# Nanobody designs against a HicB family antitoxin

The target was a bacterial HicB family antitoxin from a type II toxin-antitoxin system.

Target sequence: MNTKYEIVVYWSEGDGCFLAEVPELPKLITDGATRVEALRNAETMIEAYLQTANEAGWSVPEPCGRLAFA

Starting nanobody, numbered sequentially along the chain: QVQLQESGGGSVQAGGSLTLSCAASGYTDSIFEMGWFRQAPGKENEGVAAILVGNGRTTYADSVKGRFTISRDNAKDTVYLRMNSLKPEDTAIYYCASITVDRSAVTVDDYWGQGTQVTVSS

Here is the predicted structure of the unmutated complex.
Amino acid sequence: MNTKYEIVVYWSEGDGCFLAEVPELPKLITDGATRVEALRNAETMIEAYLQTANEAGWSVPEPCGRLAFA
Amino acid sequence: QVQLQESGGGSVQAGGSLTLSCAASGYTDSIFEMGWFRQAPGKENEGVAAILVGNGRTTYADSVKGRFTISRDNAKDTVYLRMNSLKPEDTAIYYCASITVDRSAVTVDDYWGQGTQVTVSS
């Protein structure tokens, strides 16, 4: 499974917590009381998505964010 | 807790057209991706077309590119599969499916419709 998606972690004043978003997988959003917690939850949900999609035969978006320019 | 209901299946002559609909109900805000799969007798389930809810990006199986179009009506939580230039090889049960995400539980689930038969005669 290719899990090299970009993850953006930031504070949400409206939610009162940190959010982790995955630009390449819109609506895949997690949260946490700390940045690390939000990030860990995002990684868990990415793995769950890829596992579910693979088992059902879905095509998944290819990770291609800004890693090519880093 | 998402329910999917397909409609629009039926019989058509080769070269004809059909449009399938899939209405989602329940916790539809959790829907991340919707798509269509098909299963012909004696064959494995095959992904046909999919659409990401968040940005509308679509994907298609090579066997249907240029002939089938997936689209989504955000206001009605409904996806459509417009099938043109139908061939006997397109004969199958077509299933609507969705992938949901739950931010609170940190879970991903899938939900499937009951299927609708499409029969293309030569």

All structures and binding outcomes described here were computed, not measured.

## Mutant 1: E33Q + T107S

In the binder, CDR1 Glu33 hydrogen-bonded to target Tyr49 and lay against Trp58, while CDR3 Thr107 grazed target Met45. Together the replacements were predicted to boost binding, and this became the working design. Gln33 and Ser107 kept the same contacts, which leaves the gain unexplained and assignable to neither alone.

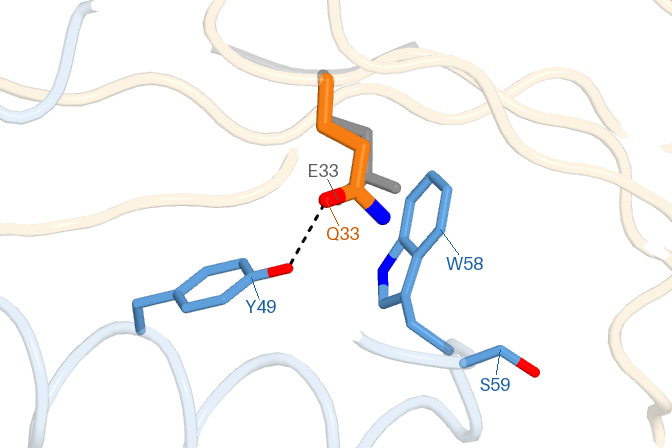
E33Q with target Tyr49, Trp58 and Ser59, showing the old side chain in gray, the new one in orange and target residues in blue. These views use one predicted model apiece and draw its polar contacts as dashes; the text counts only contacts that most of the models share.

## Mutant 2: G54R

Binder Gly54, in CDR2, lightly touched target Pro26 and Lys27. Predicted binding was sharply reduced, and the mutant was dropped. Arginine made fuller contact with both residues, but may have brought unwelcome positive charge near the lysine or strained a loop that needed glycine's flexibility.

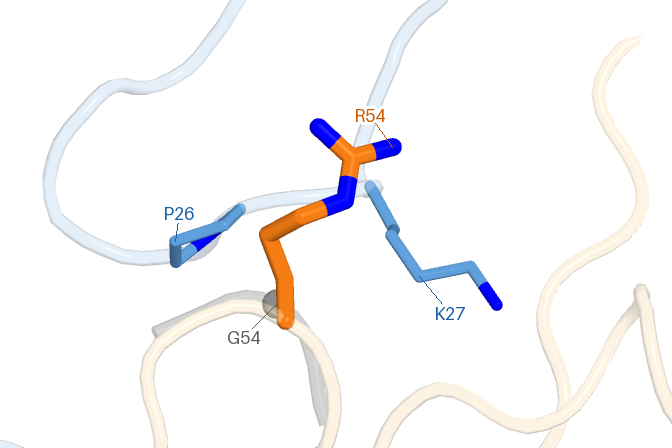
G54R beside target Pro26 and Lys27.

## Mutant 3: G35V

Binder Gly35, at the end of CDR1, had marginal contact with target Trp58. Valine came out far behind in the prediction and was discarded. No reliable bound structure emerged, possibly because a branched side chain took up space the tryptophan needed.

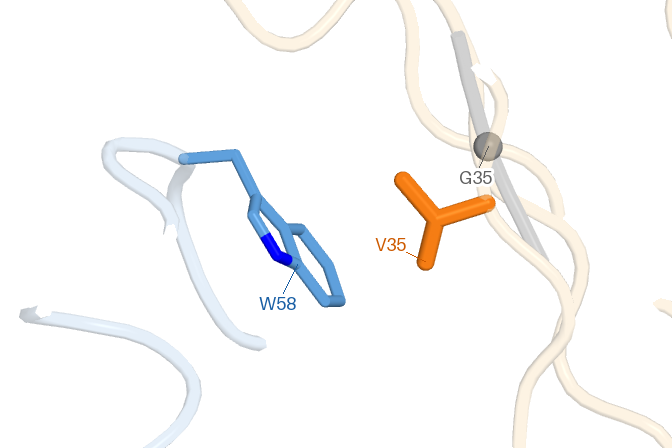
G35V beside target Trp58.

## Mutant 4: R103K

Binder Arg103, in CDR3, formed salt bridges with target Asp15 and Asp31 and rested along the strand from Ile29 to Asp31. Lysine was expected to hurt binding, so arginine stayed. Only the Ile29 contact survived. Charge alone was apparently insufficient: arginine's longer reach and broad guanidinium group probably let it engage both carboxylates.

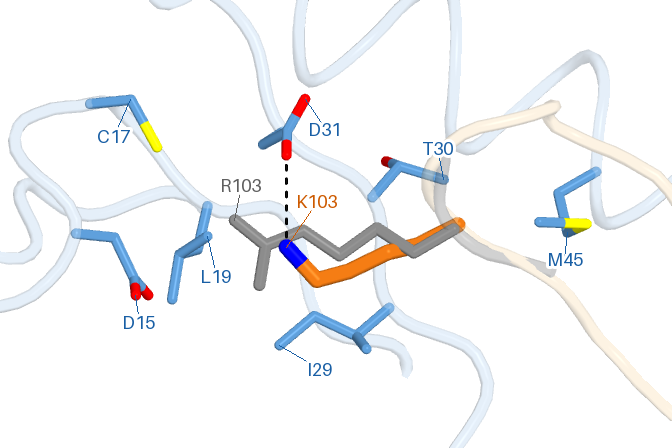
R103K with target Asp15, Ile29, Thr30 and Asp31.

## Mutant 5: I99D

Binder Ile99, in CDR3, nestled against target Tyr49 and Trp58. Aspartate was predicted to diminish binding greatly and was not kept. It hydrogen-bonded to Trp58 but lost Tyr49, while binder Gln33 lost its bond to that tyrosine and binder Val108 left target Thr52. The new bond probably could not repay the cost of burying a charge among aromatic rings.

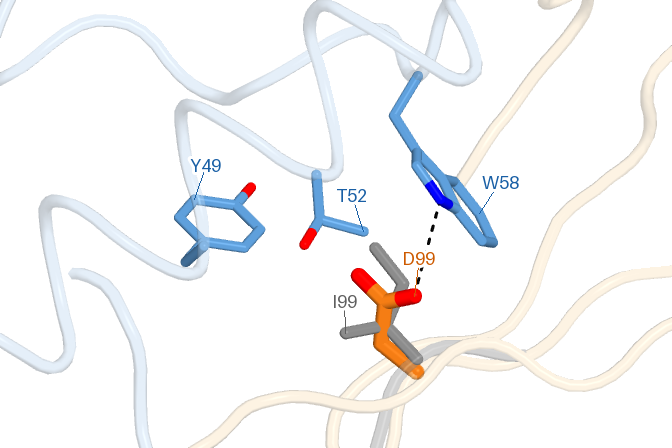
I99D with target Tyr49, Thr52 and Trp58.

## Mutant 6: L52K + G54S

In the binder's CDR2, Leu52 lay against target Pro61, and Gly54 brushed target Pro26 and Lys27. The pair fell far behind in the prediction and was set aside. The complex could not be modelled with confidence. Losing either the hydrophobic leucine or the flexible glycine could have been responsible.

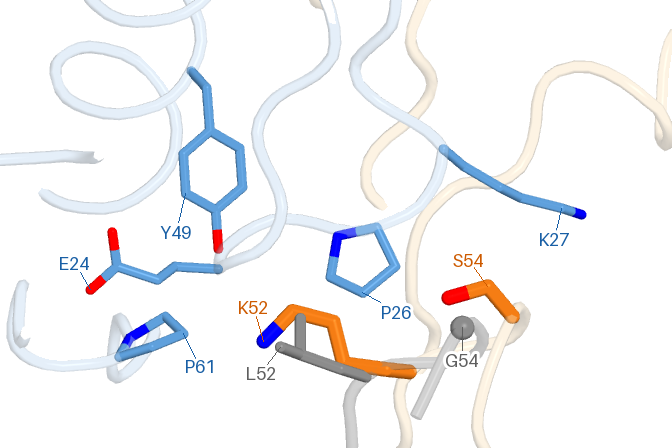
L52K + G54S with target Pro26, Lys27 and Pro61.

## Mutant 7: F32Y

Binder Phe32, in CDR1, sat against target Leu25, Pro26, Lys27, Leu28 and Tyr49. With tyrosine, predicted binding was much reduced, and phenylalanine was retained.

Tyr32 hydrogen-bonded to the backbone of target Leu25 and Pro26, and binder Ile99 and Val101 gained contacts with target Ala53 and Met45, respectively. However, binder Asp29 and Ile31 lost their backbone hydrogen bonds to target Lys27, and binder Val53 also parted from it. Accommodating the hydroxyl seems to have shifted the fit around this target loop.

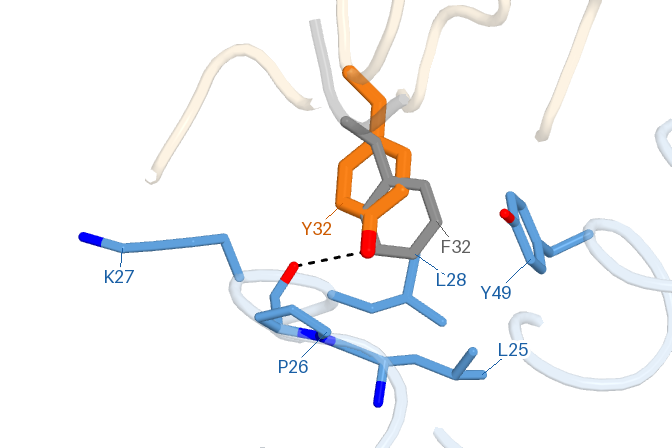
F32Y with target Leu25, Pro26, Lys27, Leu28 and Tyr49.

## Mutant 8: R57E

Binder Arg57, in CDR2, only skimmed target Pro61 and Glu62. Reversing its charge improved predicted binding, and the mutant became the working design. Glu57 had no steady target contact in this model, but binder Gln33 gained a hydrogen bond to the backbone of target Ser59. The benefit may have been indirect, since simple charge pairing would have favored arginine near Glu62.

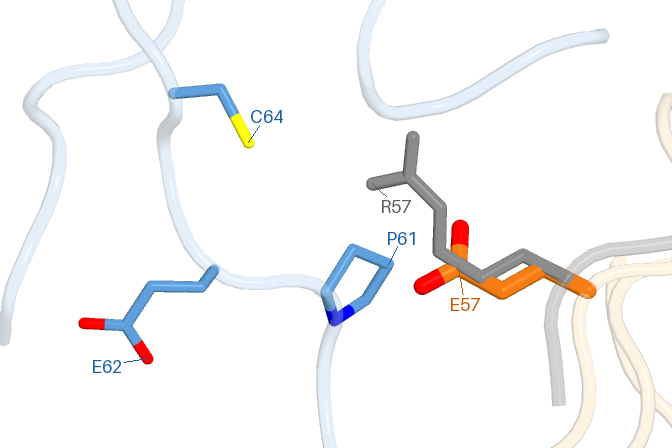
R57E with target Pro61, Glu62 and Cys64.

## Mutant 9: L52M

Binder Leu52 supplied CDR2's contact with target Pro61. Methionine left predicted binding essentially unchanged, so leucine remained. Met52 met the same proline, suggesting that either hydrophobic side chain could cover its ring.

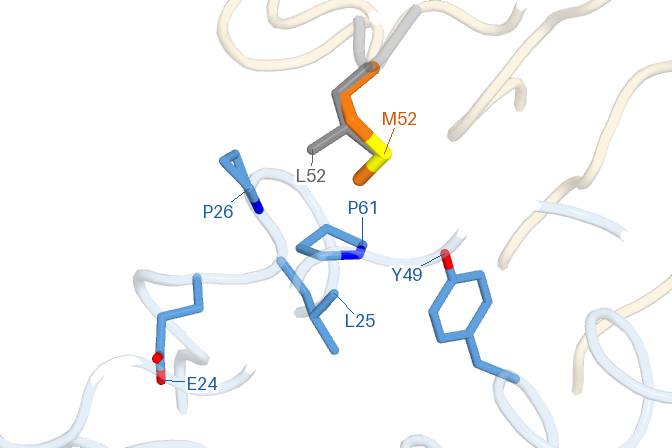
L52M with target Pro26, Tyr49 and Pro61.

## Mutant 10: N55D + S107Y

In the binder, CDR2 Asn55 rested on target Pro26, and CDR3 Ser107 grazed target Met45. The combination was predicted to diminish binding and was dropped. Both positions kept their contacts, with the larger tyrosine adding no packing. Binder Ile99 gained target Ala53, while binder Gln33 lost its bond to target Ser59. That loss may have mattered, but neither replacement could be singled out.

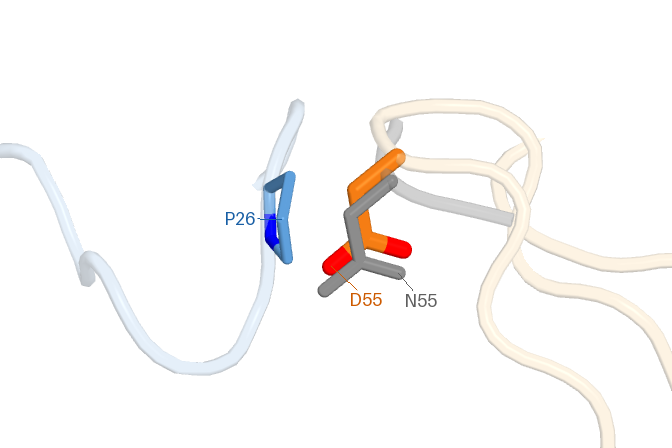
N55D beside target Pro26.

## Mutant 11: I31V

Binder Ile31, in CDR1, had only glancing contact with target Lys27. Valine came out about level in the prediction and was not adopted. The faint contact persisted, so isoleucine's extra carbon probably contributed little.

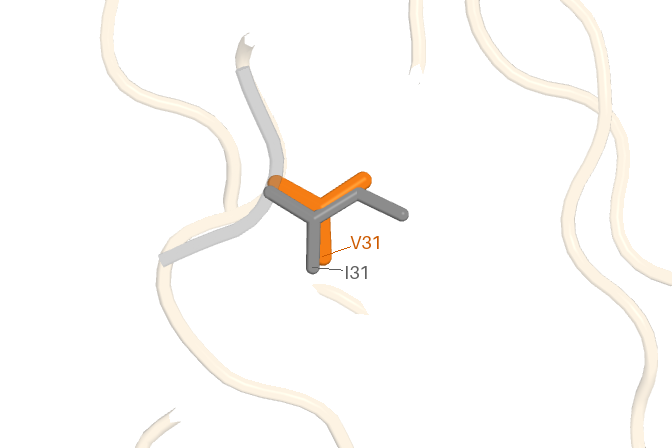
I31V, with no target residue close enough to be drawn.

## Mutant 12: G35N

Binder Gly35 lay just within reach of target Trp58. Asparagine was expected to hurt binding severely, and the working design stood. Asn35 scarcely touched the tryptophan, and binder Ala50 lost contact with it. As with valine, added bulk may have kept the ring from seating properly.

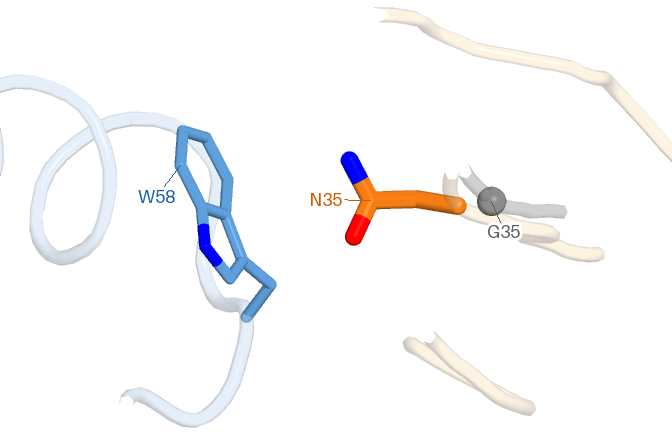
G35N beside target Trp58.

## Mutant 13: F32V + R103E

Binder Phe32 contacted target Leu25, Pro26, Lys27 and Tyr49, while binder Arg103 paired with target Asp15 and Asp31. Predicted binding dropped steeply, and neither replacement was kept. Val32 reached only Lys27. Glu103 lost the salt bridges and merely brushed target Ile29 and Met45, although binder Val101 gained contact with Met45. Lost aromatic packing and repulsion between acids were both plausible causes.

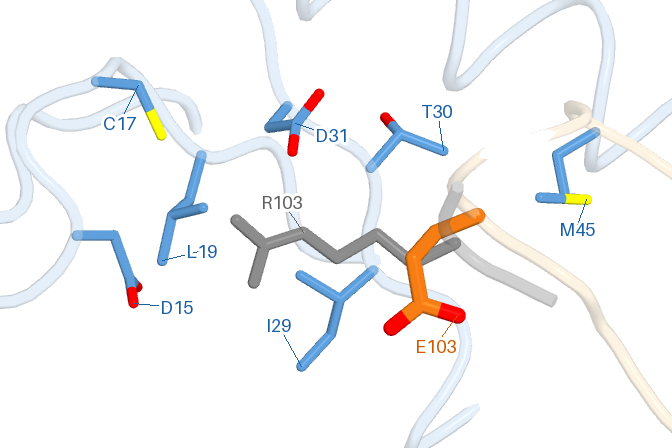
R103E with target Asp15, Ile29, Asp31 and Met45.

## Mutant 14: D110L

Binder Asp110, late in CDR3, lay against Thr52 on the target's helix. Leucine came out ahead in the prediction and entered the working design. It contacted target Ala56 instead, a nonpolar surface that probably suited leucine better than a carboxylate.

Elsewhere, binder Trp36 gained a backbone hydrogen bond to target Trp58, and binder Phe32 and Gln33 gained packing with target Leu28 and Tyr49, respectively. Binder Gln33 gave up its bond to target Ser59, and binder Phe37 left target Gly57 and Trp58.

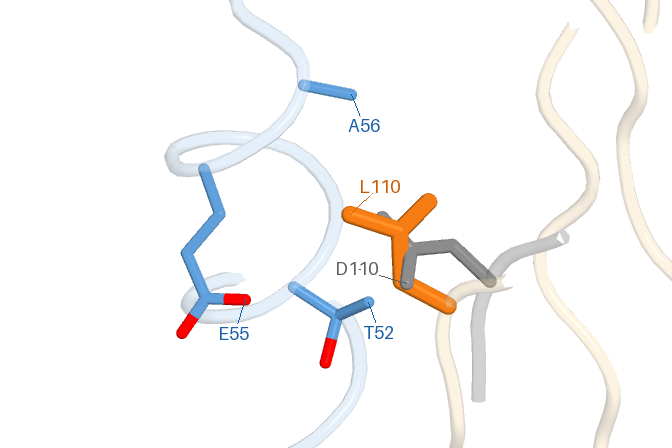
D110L with target Thr52, Glu55 and Ala56.

## Mutant 15: A50F

Binder Ala50, at the start of CDR2, sat against target Trp58. Phenylalanine was predicted to diminish binding, so alanine stayed.

Phe50 touched target Trp58 and Ser59, binder Gln33 regained its Ser59 bond, and binder Phe37 met target Ala56 and Gly57. But binder Trp36 lost its backbone bond, Gln33 lost its packing with target Tyr49, and binder Glu57 lost a contact it had by then made with target Pro61. The large ring probably displaced the target's Trp58 loop.

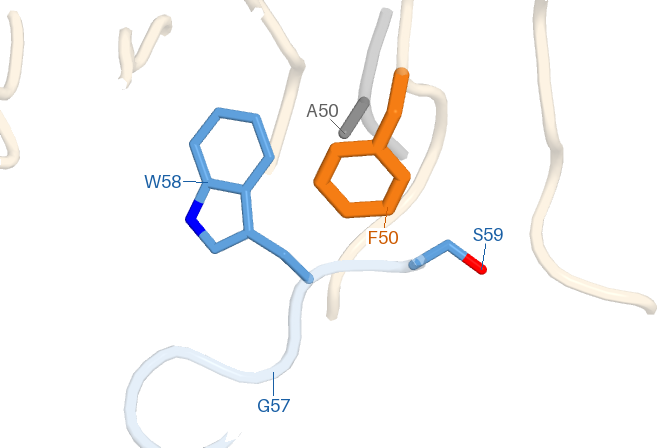
A50F with target Gly57, Trp58 and Ser59.

## Mutant 16: G35E

Binder Gly35 still made only slight contact with target Trp58. With glutamate, predicted binding was greatly reduced, and glycine remained.

Glu35 lay against Trp58, both it and binder Gln33 hydrogen-bonded to the backbone of target Ser59, and binder Phe37 regained target Gly57 and Trp58. Meanwhile, binder Trp36 and Ala50 lost their interactions with Trp58, and Gln33 lost its packing with target Tyr49. The result again suggested that the tryptophan needed the space glycine left open.

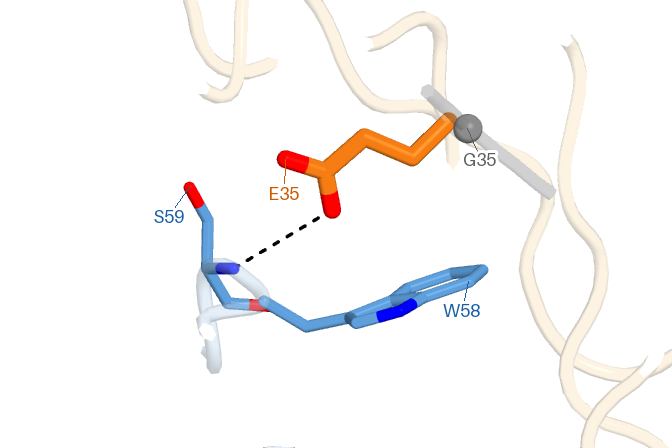
G35E with target Trp58 and Ser59.

## Mutant 17: A50L + N55S

In the binder's CDR2, Ala50 contacted target Trp58 and Asn55 contacted target Pro26. The pair came out far behind in the prediction and was discarded. Both contacts persisted, but binder Trp36 lost its backbone bond to Trp58. The same loss with A50F pointed to crowding at position 50, though the serine could also have contributed.

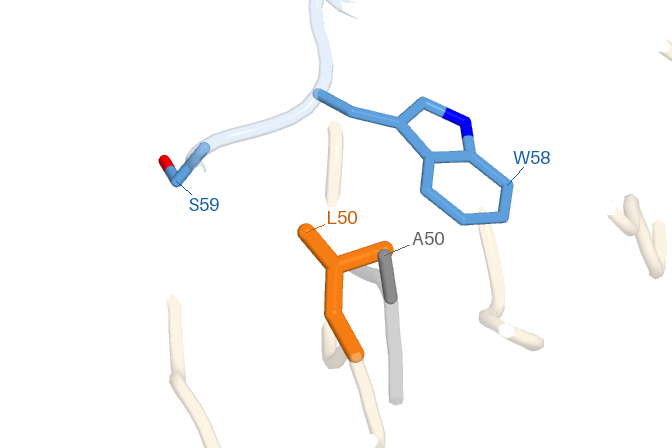
A50L with target Trp58 and Ser59.

## The final design

The best design was mutant 14, carrying E33Q + R57E + T107S + D110L. Its predicted binding was much improved over the start, and its interface was modelled with confidence.

Final sequence: QVQLQESGGGSVQAGGSLTLSCAASGYTDSIFQMGWFRQAPGKENEGVAAILVGNGETTYADSVKGRFTISRDNAKDTVYLRMNSLKPEDTAIYYCASITVDRSAVSVDLYWGQGTQVTVSS

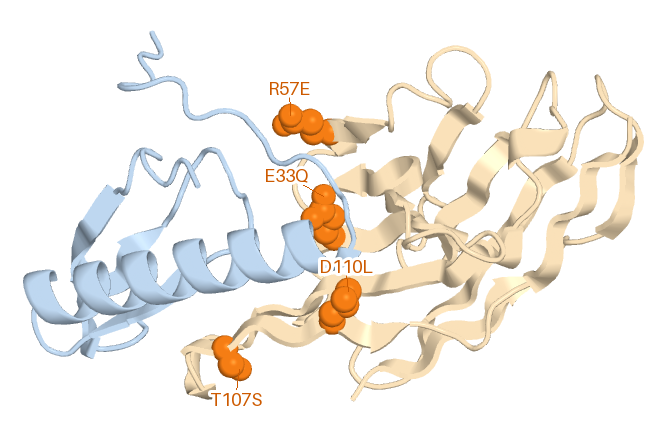
The final complex, with the target in pale blue, the binder in pale orange and side chains that differ from the start as orange spheres.

## What the predictions favored

The predictions favored a close fit around target Tyr49 and Trp58, with hydrophobic Ile99, hydrogen-bonding Gln33, small Ala50 and Gly35 on the binder. Binder Phe32 suited the target loop around Lys27, and binder Arg103 suited target Asp15 and Asp31. Binder Leu110 was preferred to aspartate beside the target helix, which the untested binder Val101, Val106 and Val108 also covered. Near target Pro61, leucine or methionine served at binder position 52, and glutamate was preferred to arginine at 57.

On the binder, the predictions argued against any tested side chain at position 35, replacing Gly54, bulk at 50, a buried acid at 99, a hydroxyl on the ring at 32 and even lysine at 103. New contacts often came with poorer predicted binding when they displaced existing ones, particularly the backbone hydrogen bonds to target Lys27 and Trp58.